# Redesigning a minibinder against a bacterial lipocalin-like domain-containing protein

Target, a lipocalin-like domain-containing protein: MKWILALMAVSALTASAADISGNWKATAEGPNGAMERTFVFKVEGNKVTGESNSSMMGKSTISDGKVEGDTVTFTLNGKFGDQEVKLNYKGKINGNEIKFSSEMAGGGGGGAPIEWTAKKQ

Starting binder: ESELEREFADIPEIKQIVAYLLKKLGLEGEIEFTGNKILLRIRPKDSDDYVELEAYNFSEFIRQVNRFIREYRRYKRQGLKPNLSFYFRAYRA

Modelled complex:
Amino acid sequence: MKWILALMAVSALTASAADISGNWKATAEGPNGAMERTFVFKVEGNKVTGESNSSMMGKSTISDGKVEGDTVTFTLNGKFGDQEVKLNYKGKINGNEIKFSSEMAGGGGGGAPIEWTAKKQ
Amino acid sequence: ESELEREFADIPEIKQIVAYLLKKLGLEGEIEFTGNKILLRIRPKDSDDYVELEAYNFSEFIRQVNRFIREYRRYKRQGLKPNLSFYFRAYRA
């Protein structure tokens, strides 16, 4: 019966959420070339806000954005002409790169999620 | 890299969005590229009837899809049975 250090999981105080604030450019490869989208993120605590732009949807806004450790999730609120659409994004952060997956909120878009590689600008 | 080429690159996301929007109306759609144009075939579930939209660029395609959705919702609100053959003639005339 031995006492081994009580330096237990002080890891409860790990480094807070990654700070992804700034400008990012995301690309996703497809059969007809790469899709492109930009993001501007602002991190406050574990909350993520900001916006995105693409030629297809124009300006879209972020809601329900959260970052925990190296994982970020948010909803992208955009438009298809005059029709509102919501997409769910889930990302894994690795320095100046984020690997995102995106799909229609609530499903119904069919197919596999779209995979994006985002690079900090 | 031209704007047109970039527009074609967006097809995978466009397909997901269109499928989502049409599914909310009880409709199915198939997007097809033939040369430099976009074709969308829209059909009710369990029907061989369909409407076909034809566009030559992204902006035109979005406008046609949006117009179709608005007109289809209007048709449904009026209590008419959704017969796309009849709607198809009126819409495409």

None of these binders was made or assayed, so every structure and binding effect described here is a prediction.

## Round 1

With P12F, I17K and L21V, predicted affinity decreased relative to the starting design. Binder Ile17 had rested against target Met56, Phe80 and Met104. Lysine kept a contact with Phe80 but brought a positive charge near target Arg37, probably a poor match for this greasy site. Binder Val21 reached only target Gln83, whereas leucine had also covered Phe80 and Val85. Binder Phe12 spread from target Met35 onto Gly30, Pro31 and Ile114, but the starting sequence remained the working design.

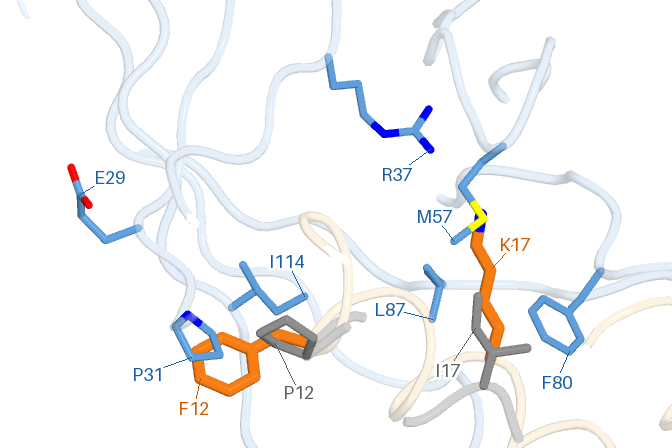
I17K and P12F near target Pro31, Arg37, Phe80 and Ile114, with old side chains in gray, new ones in orange and target residues in blue. Throughout, dashed lines are the polar contacts of just the one model drawn; the text follows the consensus of the predictions, so the two can differ.

## Round 2

I11M, N66Q and R70H sent computed binding sharply down. Binder Asn66 had hydrogen-bonded to the backbone of target Phe80 and Asp82, and the longer glutamine kept only the bond to Asp82. At binder position 70, histidine offered Asp82 a hydrogen bond in place of arginine's salt bridge. A looser hold on this target loop may have outweighed the new contact between binder Met11 and target Met56.

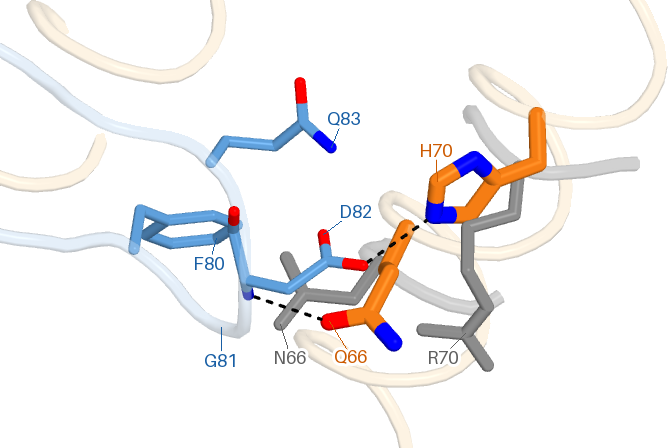
N66Q and R70H beside target Phe80, Gly81, Asp82 and Gln83.

## Round 3

The replacements Q16Y, L21P and F58W were strongly disfavored by the calculation. The binder settled in a different pose, with its Tyr16 against target Pro31 and Ile114 and its Trp58 moved from target Met56 to Phe80, Gln83, Val85 and Met104. Binder Pro21 had no lasting contact. Proline lacks the backbone NH that a helix needs, so it may have distorted the first helix.

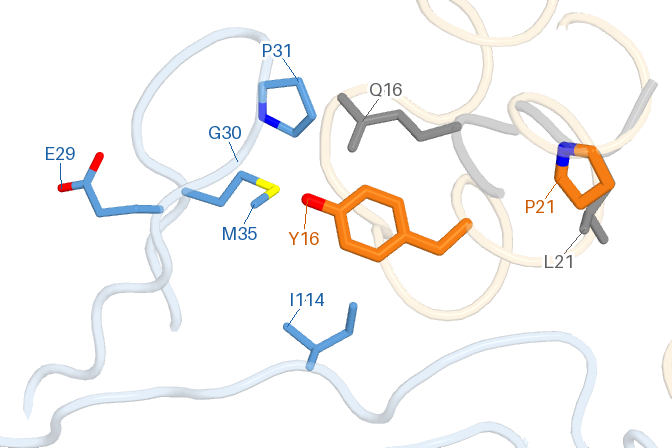
Q16Y and L21P, with the old binder overlaid on the new pose, and target Pro31, Met35 and Ile114.

## Round 4

A variant carrying E5D, L21A and I62S was predicted to bind worse. Binder Ala21 lost target Phe80 and Val85, as valine had. Binder Ser62 still met Phe80, but a small polar group offers an aromatic ring less than isoleucine does. Position 5 only grazed target Asn32 before and after, so thinner cover around Phe80 seemed the likelier cause.

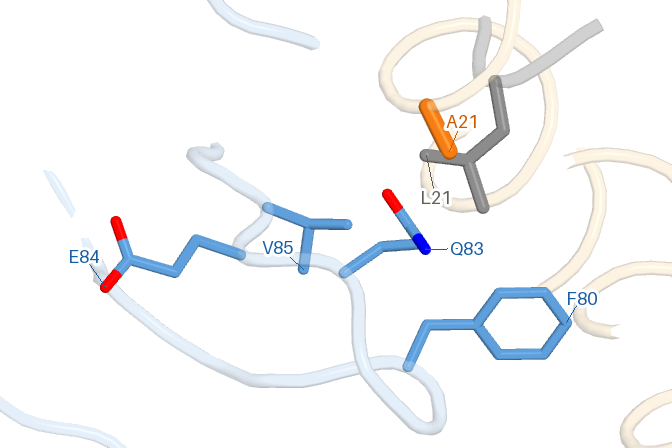
L21A next to target Phe80, Gln83 and Val85.

## Round 5

Predicted affinity decreased steeply with A9I, I62W and R70D. Binder Asp70 gave up the salt bridge to target Asp82 and put a negative residue in the same neighborhood. Binder Trp62 stayed on target Phe80, but binder Ile14 lost that contact, perhaps through crowding. At binder position 9, isoleucine added target Asn32 and Met35 to the existing Gly33 contact without rescuing the variant.

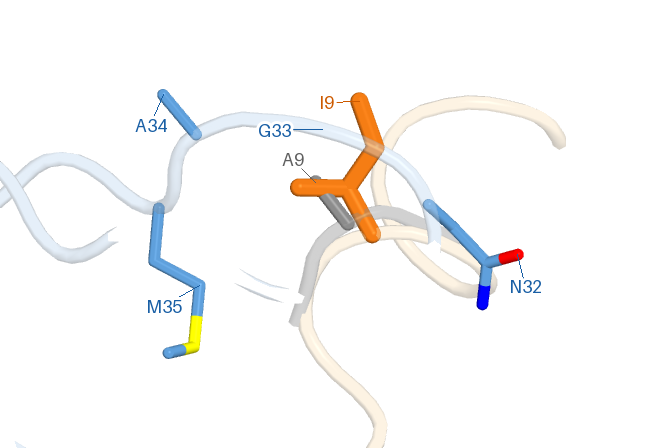
A9I against target Asn32, Gly33 and Met35.

## Round 6

Y20F, I62A and R73Y together were predicted to bind much worse. Binder Phe20 kept its contact with target Met104 but lost the backbone hydrogen bond to Gly108. Since that bond did not involve tyrosine's hydroxyl, the helix or the glycine-rich target loop had probably shifted. Binder Ala62 offered target Phe80 less surface, and binder Tyr73 did not replace arginine's hydrogen bond to target Gln83.

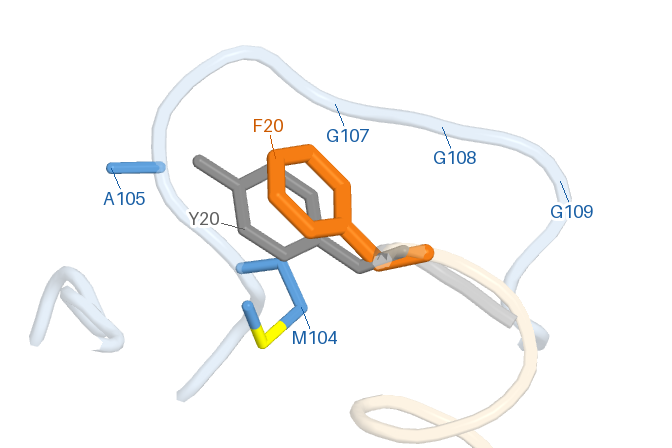
Y20F beside target Met104 and the Gly107 to Gly109 loop segment.

## Round 7

Computed binding went far down with R6K, D10S and L21F. Binder Asp10 had hydrogen-bonded to target Ser55 and leaned on Met56, whereas serine only brushed Met35 and Met56. Binder Phe21 kept target Gln83 and Val85 but missed Phe80 despite its larger size. Position 6 lost only a marginal contact with target Ser55, so the other two replacements were the stronger suspects.

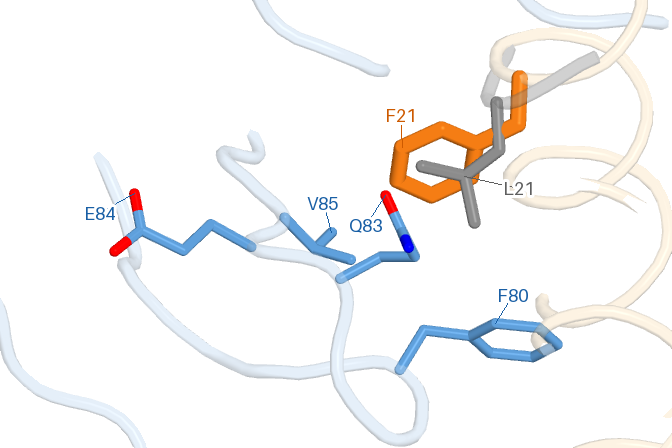
L21F near target Phe80, Gln83 and Val85.

## Round 8

F58L, N66S and R67K left predicted affinity essentially unchanged, and the working design stayed as it was. Binder Leu58 met target Met56 as phenylalanine had, and position 67 made no lasting contact in either form. Binder Ser66 kept the hydrogen bond to the target's Phe80 backbone while losing Gly81 and Asp82. Glutamine had lost that bond in round 2, which suggested that it was the more valuable of asparagine's bonds.

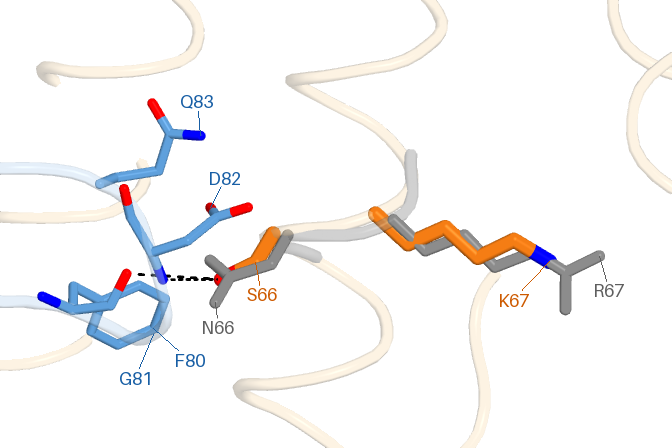
N66S and R67K with target Phe80, Gly81 and Asp82.

## Round 9

The calculation heavily disfavored D10F, Q16L and N66R. Binder Arg66 formed a salt bridge with target Asp82, but asparagine's backbone bonds disappeared, as did binder Arg70's own bridge and binder Arg73's bond to target Gln83. Binder Phe10 lay over target Met35, Ser54 and Met56 without bonding to Ser55. Binder Leu16 gained target Met104 but dropped glutamine's bonds to the backbone of Gly110 and Ala112. The added nonpolar contacts apparently did not cover these polar losses.

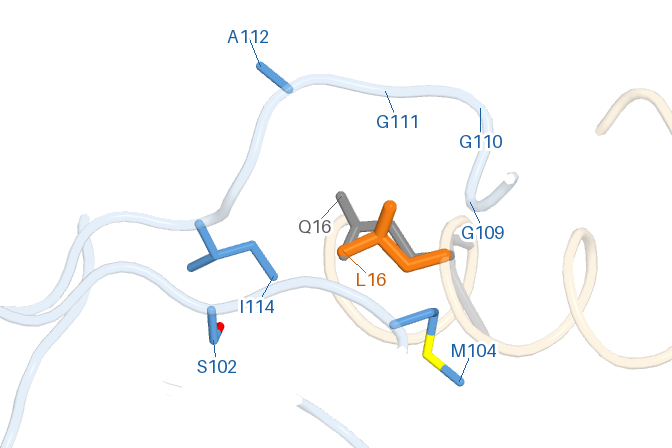
Q16L among target Met104, Gly109, Gly110, Ala112 and Ile114.

## Round 10

A9L, Y20Q and N66F produced a large decrease in predicted affinity. Binder Gln20 looked well placed, keeping target Met104 and Gly108 and adding a bond to the Gly107 backbone. Binder Leu9 traded target Gly33 for Asn32. The likelier trouble was binder Phe66, which touched target Phe80 and Gln83 but could not donate asparagine's side-chain hydrogen bonds. Binder Val65 and Ile69 lost those same target residues, as though the ring had displaced them.

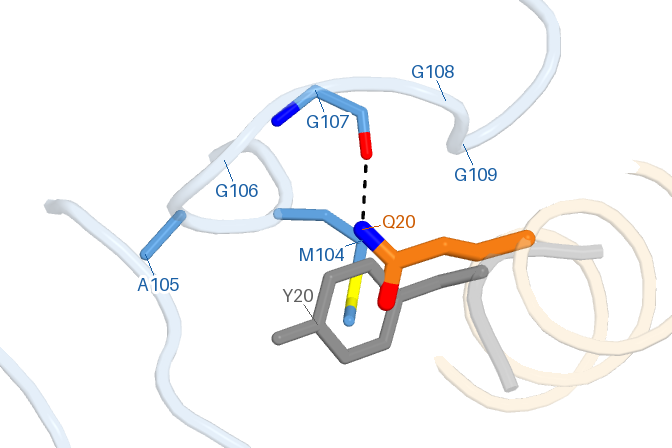
Y20Q alongside target Met104, Gly107 and Gly108.

## Round 11

With F8N, E13D and N66L, the binder was predicted to bind far worse. Its Asp13 preserved the salt bridge to target Arg37 but exchanged Met56 and Ile114 for Met57 and a hydrogen bond to Tyr89. The shorter acid may have pulled the helix out of position, since binder Gln16 and Ala19 both left target Gly109. Binder Leu66 touched target Phe80 and Gly81 with no hydrogen bonds, and position 8 remained peripheral.

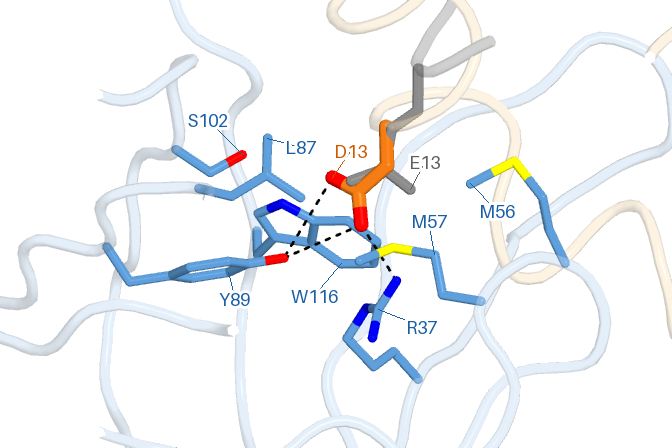
E13D near target Arg37, Met56, Met57 and Tyr89.

## Round 12

E13D, L21F and I69V drove computed binding well down. Binder Asp13 again held target Arg37, now beside Met57 and Leu87, and the contacts with target Gly109 again vanished. That repetition suggested that the acid's length mattered as well as its charge. Binder Phe21 retained all of leucine's partners this time, although binder Phe61 lost target Phe80. The shorter binder Val69 hardly reached target Gln83.

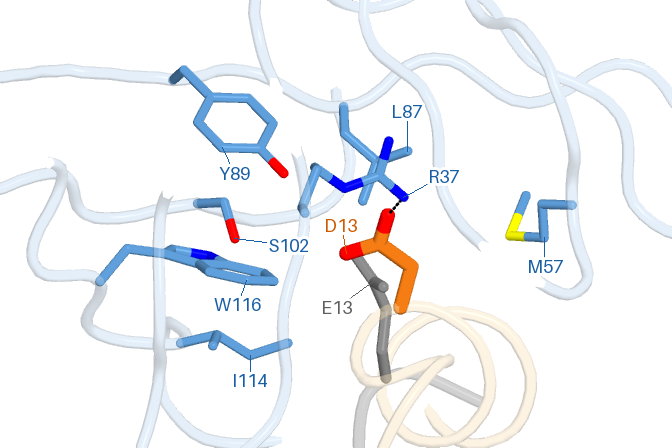
E13D with target Arg37, Met57, Leu87 and Ile114.

## Round 13

Predicted affinity decreased greatly after A9D, Q16W and F61L. Binder Trp16 covered target Leu87, Ser102, Glu103, Met104 and Ile114 and kept a bond to the Gly110 backbone, though it lost Gly109 and Ala112. Binder Leu61 no longer reached target Phe80, and binder Asp9 left target Gly33. Those losses, or tryptophan's bulk, may have outweighed its broad contact.

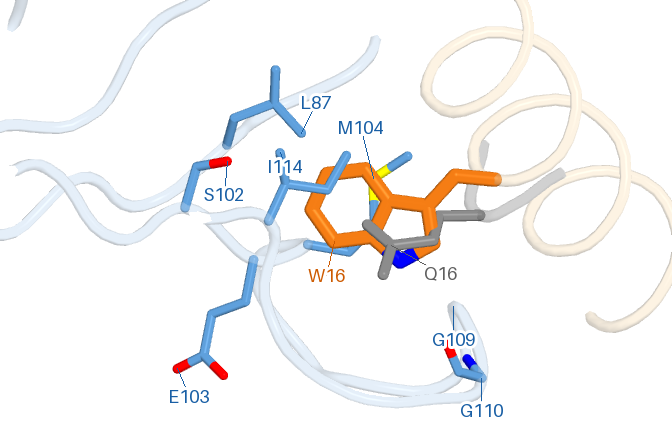
Q16W against target Leu87, Glu103, Met104 and Ile114.

## Round 14

The combination P12Y, F58L and I62F was disfavored by the calculation. Binder Tyr12 reached target Gly30, Pro31 and Ile114 in addition to Met35, much as phenylalanine had. Binder Phe62 touched both target Met56 and Phe80, while binder Leu58 lost Met56 and binder Ile14 lost Phe80. Because F58L had been tolerated in round 8, the new rings were the more plausible cause, though the contacts did not settle it.

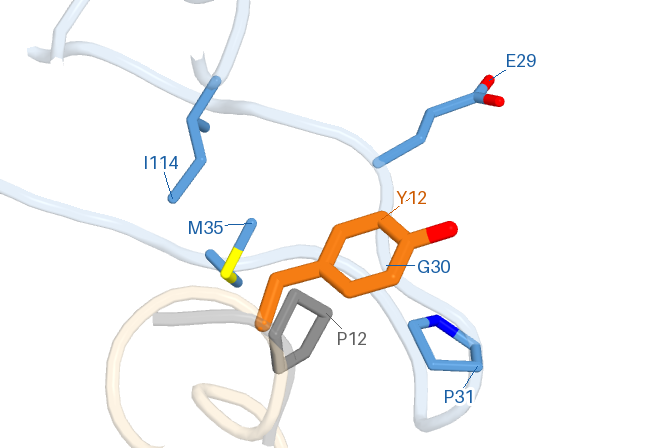
P12Y beside target Gly30, Pro31, Met35 and Ile114.

## Round 15

With Q16M, Y20H and F58L, predicted affinity increased, and this variant became the working design. Binder Met16 gave up glutamine's backbone bonds but kept target Gly109 and Ile114 and added Glu103 and Met104. A flexible, unbranched side chain plausibly suited this largely nonpolar surface. Binder His20 retained target Met104 and the backbone bond to Gly108 while adding a hydrogen bond to the Gly107 backbone. Binder Leu58 stayed on target Met56. Given round 8, positions 16 and 20 were the likelier sources of the gain, but neither was changed alone.

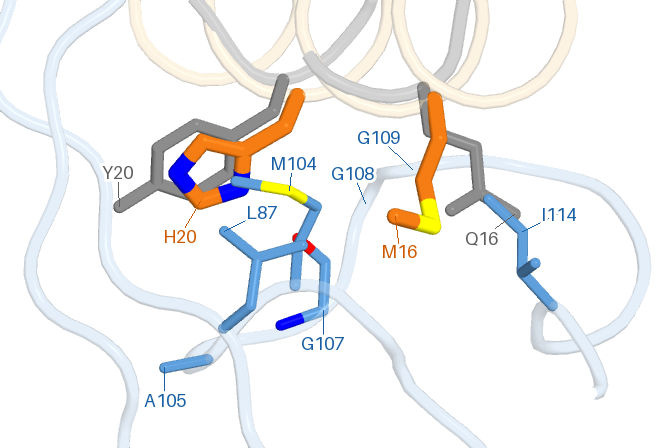
Q16M and Y20H with target Met104, Gly107, Gly108, Gly109 and Ile114.

## Round 16

Adding F8M, D10Y and I11L gave a binder predicted to bind better still, and all three were carried into the working design. In the preceding model, binder Asp10 had only rested on target Met56. Tyr10 lay against both Met35 and Met56 and hydrogen-bonded to Ser55 and the Glu36 backbone. Tyrosine pairs a ring suited to methionines with a hydroxyl, which Phe10 had lacked in round 9. Binder positions 8 and 11 still only grazed target Asn32, making Tyr10 the probable, though unproven, contributor.

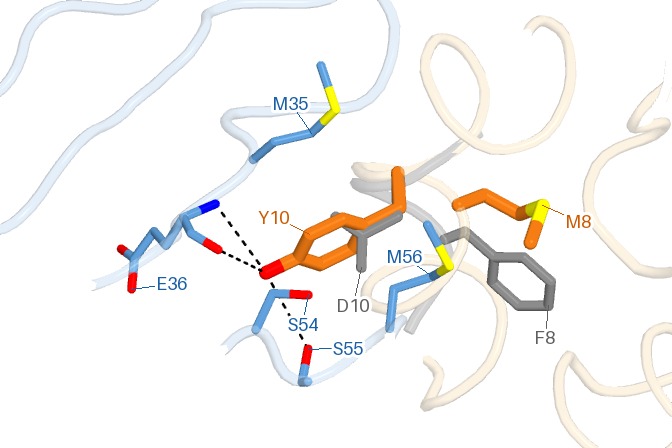
D10Y and F8M with target Met35, Glu36, Ser55 and Met56.

## Round 17

L21V, L58W and N66F took computed binding far below that of the working design. Binder Val21 lost target Phe80 and scarcely reached Gln83. Binder Phe66 again traded backbone hydrogen bonds for contact with target Phe80 and Gln83, while binder Phe61 and Val65 came away from Phe80. Binder Trp58 made fuller contact with target Met56, apparently too little to offset the disruption around Phe80.

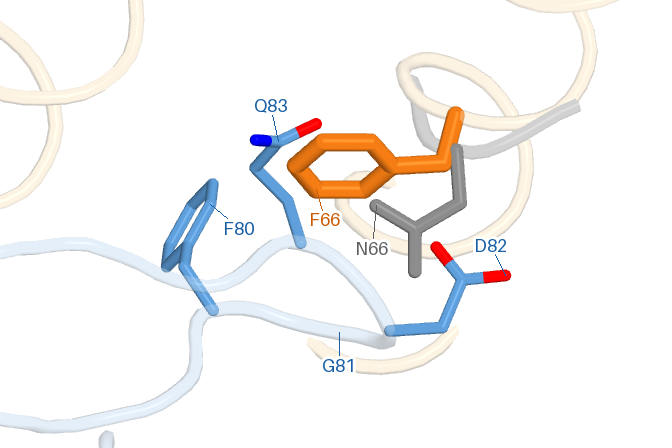
N66F beside target Phe80, Gly81, Asp82 and Gln83.

## The final design

The best design came from round 16 and carried F8M, D10Y, I11L, Q16M, Y20H and F58L. It was predicted to bind better than the start, and its interface was modelled with confidence.

Final binder: ESELEREMAYLPEIKMIVAHLLKKLGLEGEIEFTGNKILLRIRPKDSDDYVELEAYNLSEFIRQVNRFIREYRRYKRQGLKPNLSFYFRAYRA

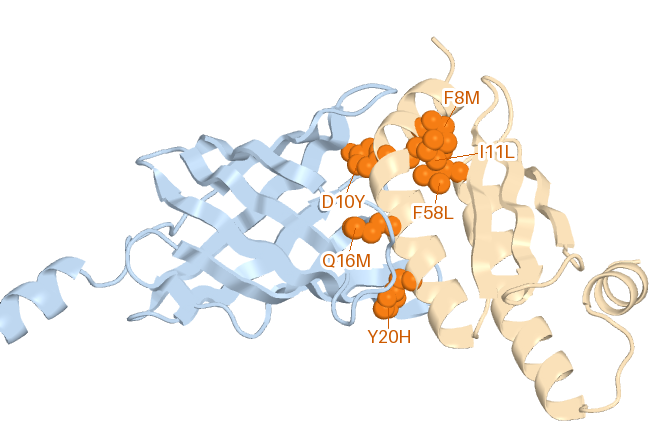
The final complex, with the target in pale blue, the binder in pale orange and the side chains that differ from the start as orange spheres.

## What this target wants from a binder

Replacements always came in groups, so these preferences are inferred from patterns. The predictions favored a nonpolar cradle for target Phe80, built from binder Ile14, Ile17, Val18, Leu21, Phe61, Ile62 and Val65. Every variant that altered position 17, 21, 61 or 62 was disfavored, whether the side chain grew or shrank. Along the same target loop, the calculation preferred a small hydrogen-bond donor at binder position 66 (asparagine, with serine tolerated) and binder Arg70 opposite target Asp82.

On the binder's first helix, the predictions favored Glu13 for target Arg37, and Tyr10 for the methionines and polar groups around target Ser55. They also favored flexible, nonpolar Met16 near target Met104 and Ile114, together with His20, which could both touch Met104 and bond to the glycine-rich loop.

The things to avoid, by the same calculations, were a shorter acid at binder position 13, lysine at 17, proline at 21, long or nonpolar side chains at 66 and loss of arginine at 70. Larger residues at 9 and rings at 12 or 16 appeared only in disfavored variants, even when they touched more of the target.